Mutating a Nanobody Against the Bacterial YCII Protein

The nanobody covered a surface of the YCII protein where helices lie beside a β-strand, a patch that mixes charged side chains with nonpolar ones. All structures and binding effects described here were computed, and none was measured in an experiment.

Target sequence: MKFAVIIEYGPDKQEVKAHHPAHREYLHRFLENGQLRAAGSFAEDAGSLWILDAEGADAVDKIVKSHPYVKAGVLSKWEIWPMAFWMAQEAMDAS

Starting nanobody sequence: QVQLVESGGGSVQAGGSLRLSCAASGVIPSIERMGWFRQAPGKQREFVAAIDLGDGSKYYADSVKGRFTITRDNAKNTMYLQMDSLKPEDTAVYYCNALAAGSYYSYEIYWGQGTQVTVSS

Here is the predicted structure of the unmutated complex.
């Protein structure tokens, strides 16, 4: 099942930037294991969107709570939404 | 809205102790975790300690483990940080935060205004 994780960065954009290498490394693990189906950043450093394939919302919850941004307290808010339908261009994944 | 107010900051000499408090007030839906972070001049904000309000689990940064103790008073919605064996390197503004859970996997992080801790050599 796919889940949308919608993330709002906190007001201290320099602290978010300081943790960006750890963030990329963390997400790369889930890209490599096939769970991270898509990820993107919102304009103006507002936040990001992750699409994760997982067994349930509790599994996604654990993944998000272990993320470097959450551990560092640089986020204002995040939400996990179960997806009933999604469509993506297969060639972009190239996995 | 959750409001967090830190208190207990001040100046002490090296080897001394301070006790920080963080009181949570306002409309408090479900706080899952409270924690302390600090920021020294010219440095990144760093994690210090946290407590999970569900099972009482406590987490500490390696730099403070054995010297700092986090506790909570559920009746007062207050978290404490006991800081012992203070070093000049502990000088920073200390911030408390809270992770609040809303409906269906919705989370917000609230921050206090900060309290200054100064440790003189």
């Amino acid at each position: 099942m796919k889940f949308a994780v919608i993330i709002e960065y906190g007001p201290d954009k320099q602290e978010v930037k300081a943790h960006h290498p750890a963030h990329r490394e963390y997400l790369h693990r889930f890209l490599e294991n096939g769970q991270l189906r898509a990820a993107g950043s919102f304009a103006e450093d507002a936040g990001s969107l992750w699409i994760l394939d997982a067994e349930g919302a509790d599994a996604v919850d654990k993944i998000v709570k272990s993320h470097p941004y959450v551990k560092a307290g640089v986020l204002s808010k995040w939400e996990i939404w179960p997806m009933a339908f999604w469509m993506a261009q297969e060639a972009m994944d190239a996995s | 809205q959750v409001q967090l107010v830190e208190s207990g900051g001040g100046s002490v000499q090296a080897g001394g102790s301070l006790r920080l408090s963080c009181a949570a007030s306002g409309v408090i839906p479900s706080i899952e975790r409270m924690g302390w972070f600090r920021q020294a001049p010219g440095k990144q904000r760093e994690f210090v300690a946290a407590i999970d309000l569900g099972d009482g689990s406590k987490y500490y940064a390696d730099s403070v483990k054995g010297r700092f103790t986090i506790t909570r008073d559920n009746a007062k919605n207050t978290m404490y940080l006991q800081m012992d064996s203070l070093k000049p390197e502990d000088t920073a503004v200390y911030y408390c935060n809270a992770l609040a859970a809303g409906s269906y996997y919705s989370y917000e992080i609230y921050w206090g205004q900060g309290t200054q801790v100064t440790v003189s050599s």

Residues are numbered sequentially along each chain, not by an antibody numbering scheme. The nanobody's CDR3 loop ran along the target strand from S76 to I80 and reached the helix bearing D58, D61 and K65, which CDR1 also touched. Framework residues met the target around E15, A18, A72 and G73. Every mutation was made in the nanobody, and each variant was compared with the template, the best design up to that point.

1. The first variant combined E32D in CDR1 with I109V in CDR3. E32 had formed a salt bridge with target K65, while I109 had rested against target G73 and W78 and made a backbone hydrogen bond to S76. The pair was predicted to be beneficial and became the template. D32 kept the salt bridge, V109 kept the hydrogen bond while shifting its packing to S76, and framework Q44 gained contact with target E15. The shorter side chains may have fitted more snugly, but neither could be credited alone.

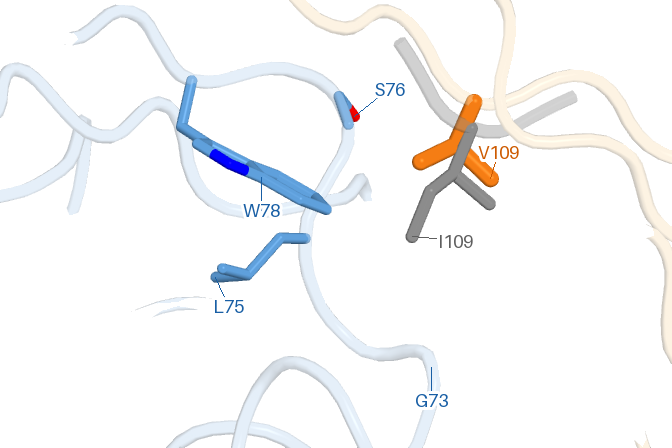
I109V beside target G73, L75, S76 and W78, with the old side chain in gray, the new one in orange and target residues in blue. In every panel, a dashed line is a polar contact in that particular model; a bond that most other predictions lack is treated as absent in the text.

2. S106Y enlarged a CDR3 serine that had only grazed target K77, W78 and E79. The calculation strongly disfavored it. The tyrosine did lie against K77 and E79, but accommodating its ring may have strained the loop's fit along the strand.

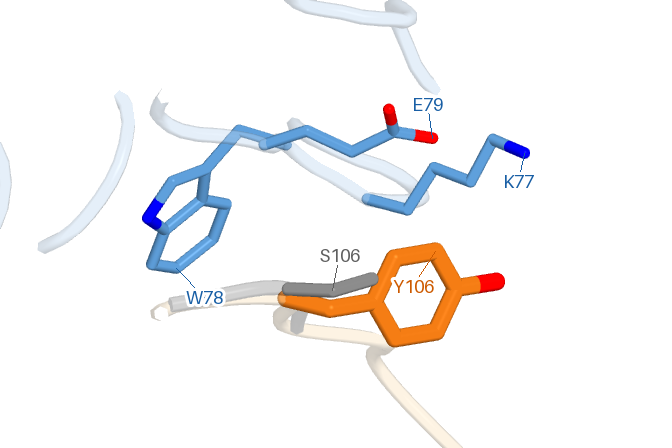
S106Y near target K77, W78 and E79.

3. Y104V replaced a CDR3 tyrosine that had leaned on target P82. This mutation was expected to hurt. Valine no longer reached P82 and only brushed target I80. Either the lost contact or the effect of a β-branched residue on the loop's shape could have been responsible.

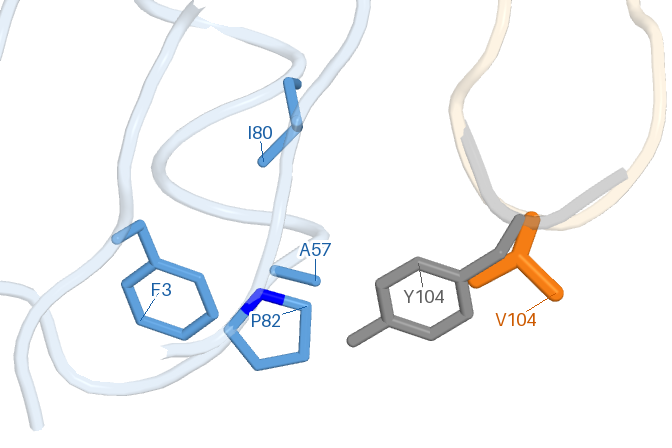
Y104V with target F3, A57, I80 and P82.

4. Y105G removed a CDR3 side chain that had nestled among target A57, D58, D61 and I80 and hydrogen-bonded to D58; the residue's backbone had also bonded to that of I80. The mutation was predicted to be severely deleterious. Glycine made only glancing contact with target W78, E79 and I80. New contacts from Y104 to target W81 and from E108 to target K77, the latter a salt bridge, apparently could not replace a ring that bridged helix and strand.

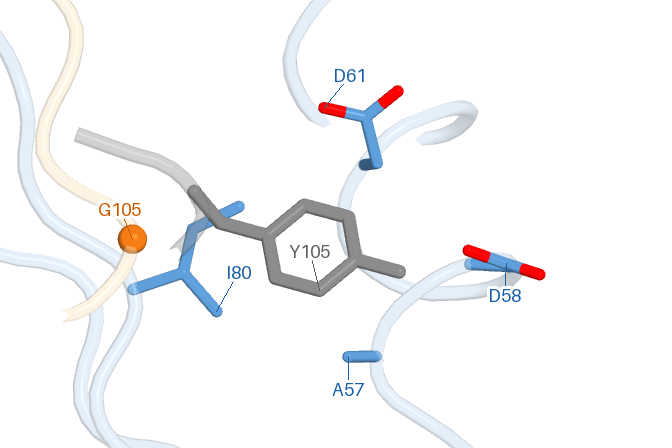
Y105G with target A57, D58, D61 and I80.

5. K58T in CDR2 was paired with L99Q in CDR3. Nanobody K58 had made no lasting contact with the target, whereas L99 had lain against target W78. The combination was predicted to be damaging. T58 remained out of contact and Q99 still met W78, but nanobody Y107 lost its hydrogen bond to target K65. A polar amide may have suited the indole less well than leucine did, although the two mutations were not separated.

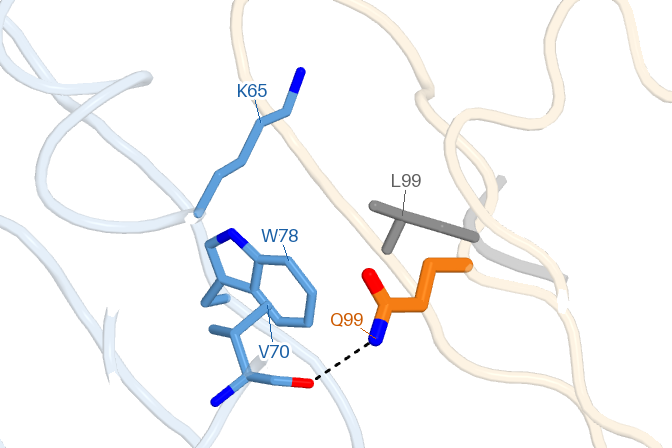
L99Q with target K65, V70 and W78.

6. S106N placed an amide where serine had lightly touched target K77, W78 and E79. It was disfavored by the calculation. Asparagine pressed against E79, and Y104 picked up target W81. Since tyrosine had also added contact here and fared worse still, the position seemed to prefer a small residue.

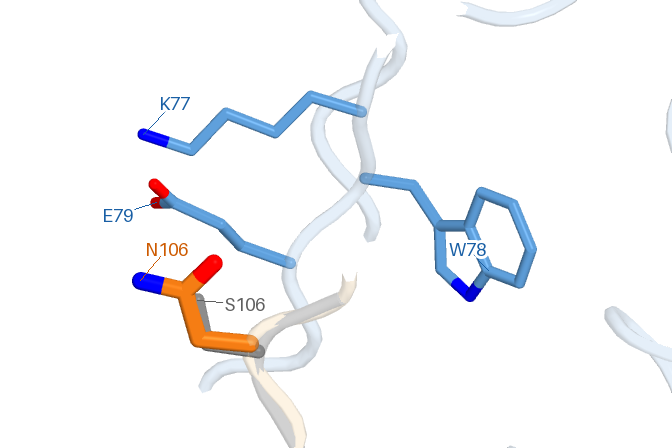
S106N near target K77, W78 and E79.

7. Y104P exchanged the tyrosine resting on target P82 for proline. The mutation was predicted to be neutral, and the template was retained. Proline made no persistent target contact, so touching P82 appeared dispensable. The earlier penalty for valine may therefore have reflected loop conformation, which the contacts alone could not establish.

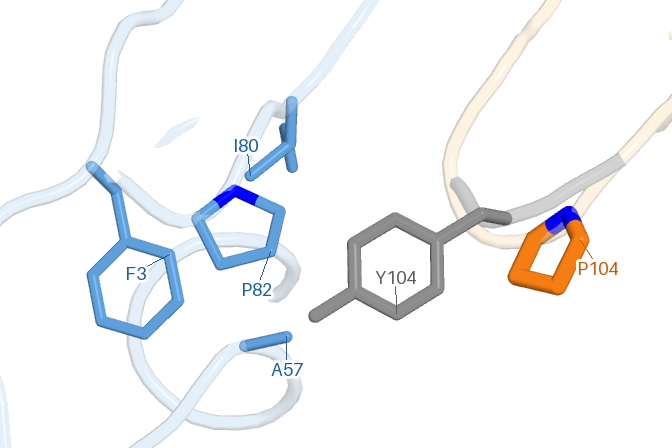
Y104P with target F3, A57, I80 and P82.

8. R33L replaced a CDR1 arginine at the fringe of target K65 and V70. It was expected to hurt greatly, and the calculation could no longer place the nanobody reliably on the target. Such faint contacts did not explain the effect. The arginine may have supported the nanobody's own loop structure.

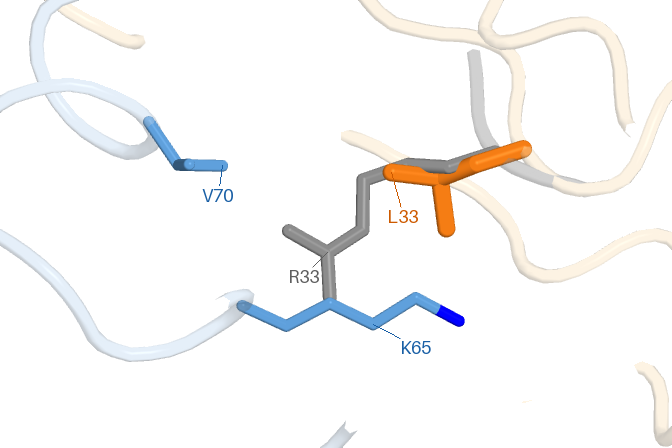
R33L near target K65 and V70.

9. Y105D put a carboxylate in place of the ring that had contacted target A57, D58, D61 and I80. The prediction was strongly deleterious, with no dependable binding geometry. Aspartate would have removed the aromatic surface and brought negative charge toward two target aspartates, a likely source of repulsion.

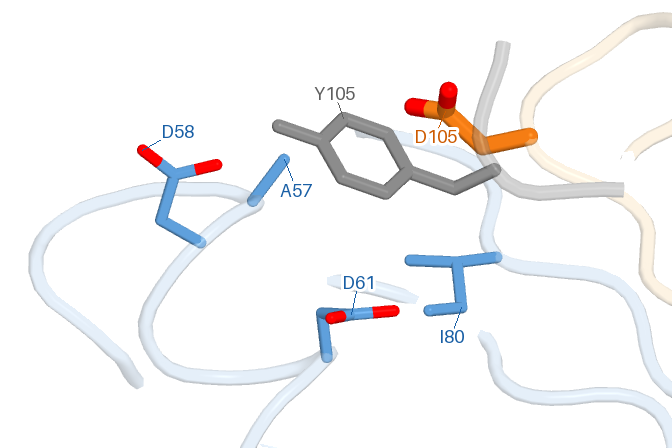
Y105D with target A57, D58, D61 and I80.

10. Y105F deleted only the hydroxyl, the group suited to hydrogen bonding with target D58. This mutation was predicted to be highly damaging. Phenylalanine still touched target A57, D61 and I80, and Y104 gained target W81, but both the bond to D58 and the backbone bond to I80 disappeared. The hydroxyl probably helped hold the whole residue in register.

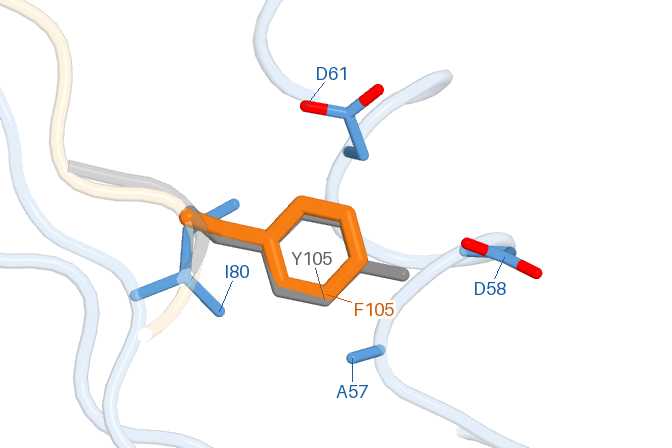
Y105F with target A57, D58, D61 and I80.

11. L99I substituted an isomer for the leucine lying against target W78. It was predicted to be advantageous and was carried forward in the new template. Isoleucine touched the same tryptophan, so the contacts did not explain the gain. Its shape may have complemented the indole better.

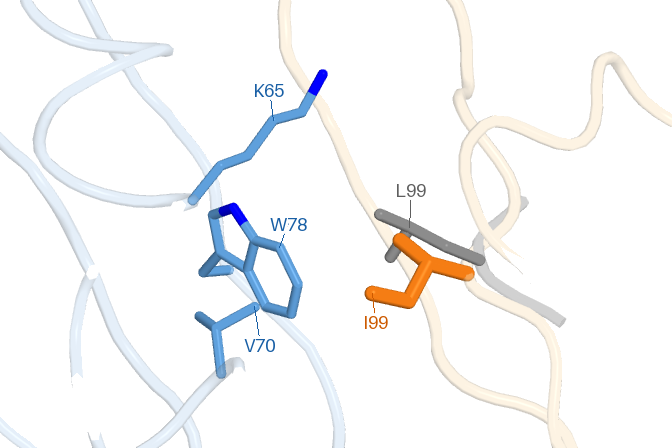
L99I with target K65, V70 and W78.

12. Y105G was tried again in the I99 template, where the tyrosine touched target A57, D61 and I80 and hydrogen-bonded to D58. Once more the calculation heavily disfavored it. Glycine preserved the backbone bond to I80 this time, and Y104 gained target W81, but Y107 lost its hydrogen bond to target K65. Backbone pairing thus seemed insufficient without the tyrosine side chain.

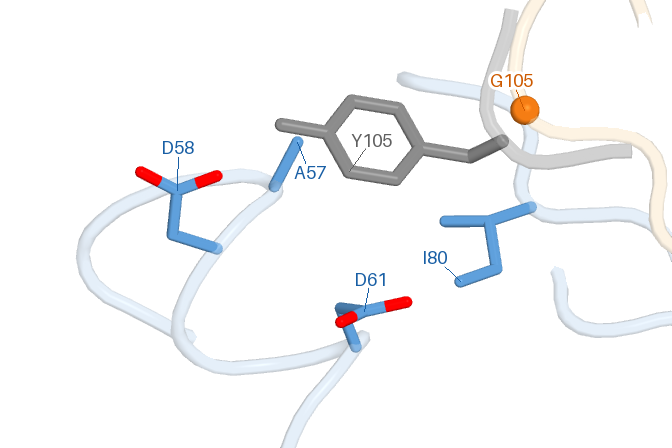
Y105G in the I99 template, with target A57, D58, D61 and I80.

13. D32G and Y105E were introduced together. D32 had formed the salt bridge with target K65, and Y105 had occupied the site between target A57, D58, D61 and I80. The variant was predicted to be very deleterious, and no trustworthy complex emerged. Glutamate near the target's acidic residues could have sufficed, as aspartate had, but the share due to D32G remained unknown.

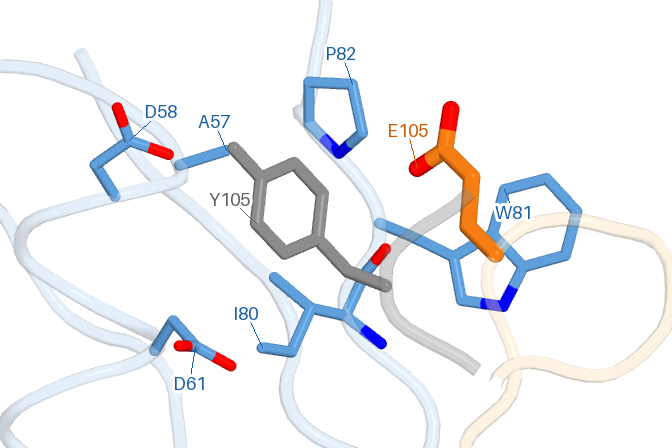
Y105E with target A57, D58, D61, I80, W81 and P82.

14. I99F put an aromatic ring in place of the isoleucine adjoining target W78. The mutation was expected to hurt. Phenylalanine reached target V70 as well as W78, and nanobody V109 also came to touch W78. The extra contact brought no predicted benefit, perhaps because the rigid ring crowded a space better filled by isoleucine.

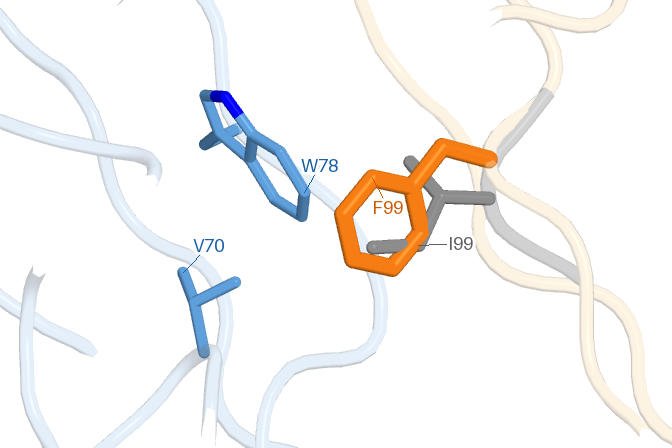
I99F with target V70 and W78.

15. D32W exchanged the aspartate paired with target K65 for tryptophan. The calculation favored this variant, which became the template. The indole spread across target K65, V70 and W78, while framework W111 lost contact with target G73. Lysine has a long hydrocarbon stem, and covering it along with two nonpolar neighbors probably outweighed a salt bridge, which often contributes little near solvent.

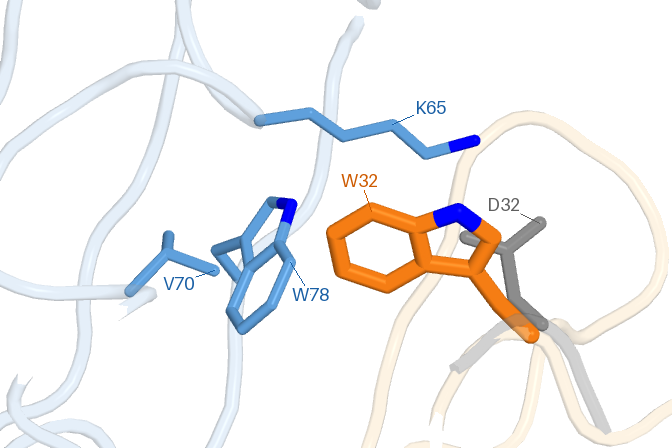
D32W with target K65, V70 and W78.

16. Y107D replaced a CDR3 tyrosine that had touched target D61, K65 and W78, hydrogen-bonding to the first two and to the backbone of W78. It was predicted to be severely damaging. Aspartate retained the W78 contact and backbone bond but lost the side-chain hydrogen bonds and sat close to the negative charge of D61. Nanobody E108 gained target K77, while W32 lost target V70 and Y105 lost its packing against target D58. Repulsion and the missing ring likely loosened the surrounding interface.

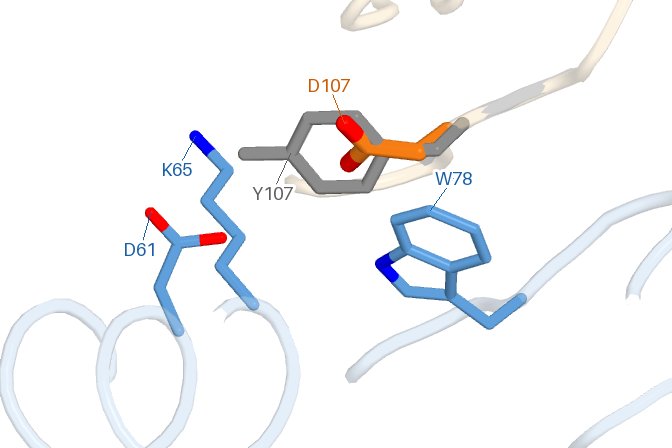
Y107D with target D61, K65 and W78.

17. W32D was combined with I99V. W32 had covered target K65, V70 and W78, and I99 had also adjoined W78. The pair was expected to hurt substantially. D32 restored the salt bridge to K65, and V99 still touched W78. Undoing the tryptophan's predicted gain presumably accounted for part of the loss, and the smaller valine may have added to it, though it was never tried alone.

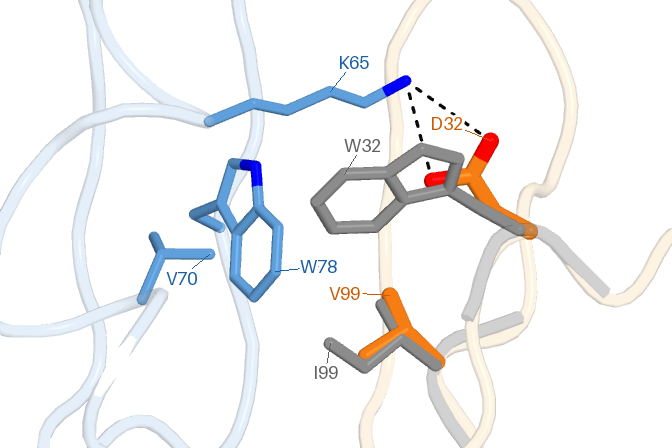
W32D and I99V with target K65, V70 and W78.

The best design overall was variant 15, which differed from the start by E32W, L99I and I109V. It was predicted to be far better than the starting nanobody, and its interface was modelled with confidence.

Final nanobody sequence: QVQLVESGGGSVQAGGSLRLSCAASGVIPSIWRMGWFRQAPGKQREFVAAIDLGDGSKYYADSVKGRFTITRDNAKNTMYLQMDSLKPEDTAVYYCNAIAAGSYYSYEVYWGQGTQVTVSS

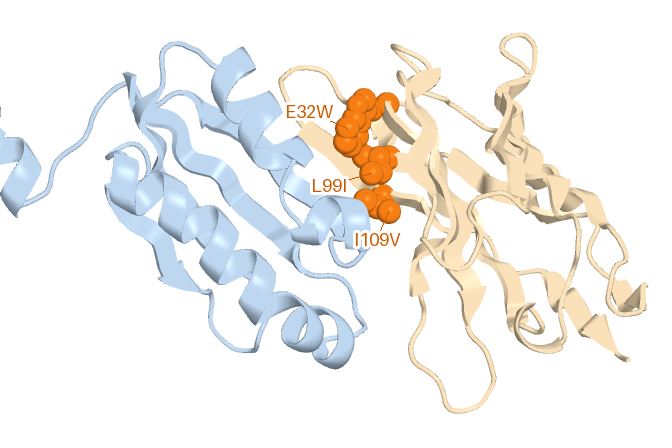
The final complex, with the target in pale blue, the nanobody in pale orange and side chains that differ from the start as orange spheres.

The predictions favored a binder that paired its CDR3 backbone with target S76, W78 and I80 and anchored itself with tyrosines at 105 and 107. Position 105 needed both ring and hydroxyl to meet target A57, D58, D61 and I80, while Y107 linked target D61, K65 and W78. Around W78, the calculation preferred tryptophan to aspartate at nanobody position 32, and isoleucine to leucine or phenylalanine at 99. Valine suited 109, though it was introduced only alongside another mutation, and 104 tolerated proline but not valine. The changes to avoid were acidic residues facing target D58 and D61, larger side chains at nanobody position 106, and leucine in place of nanobody R33, which mattered more in the predictions than its faint contacts suggested.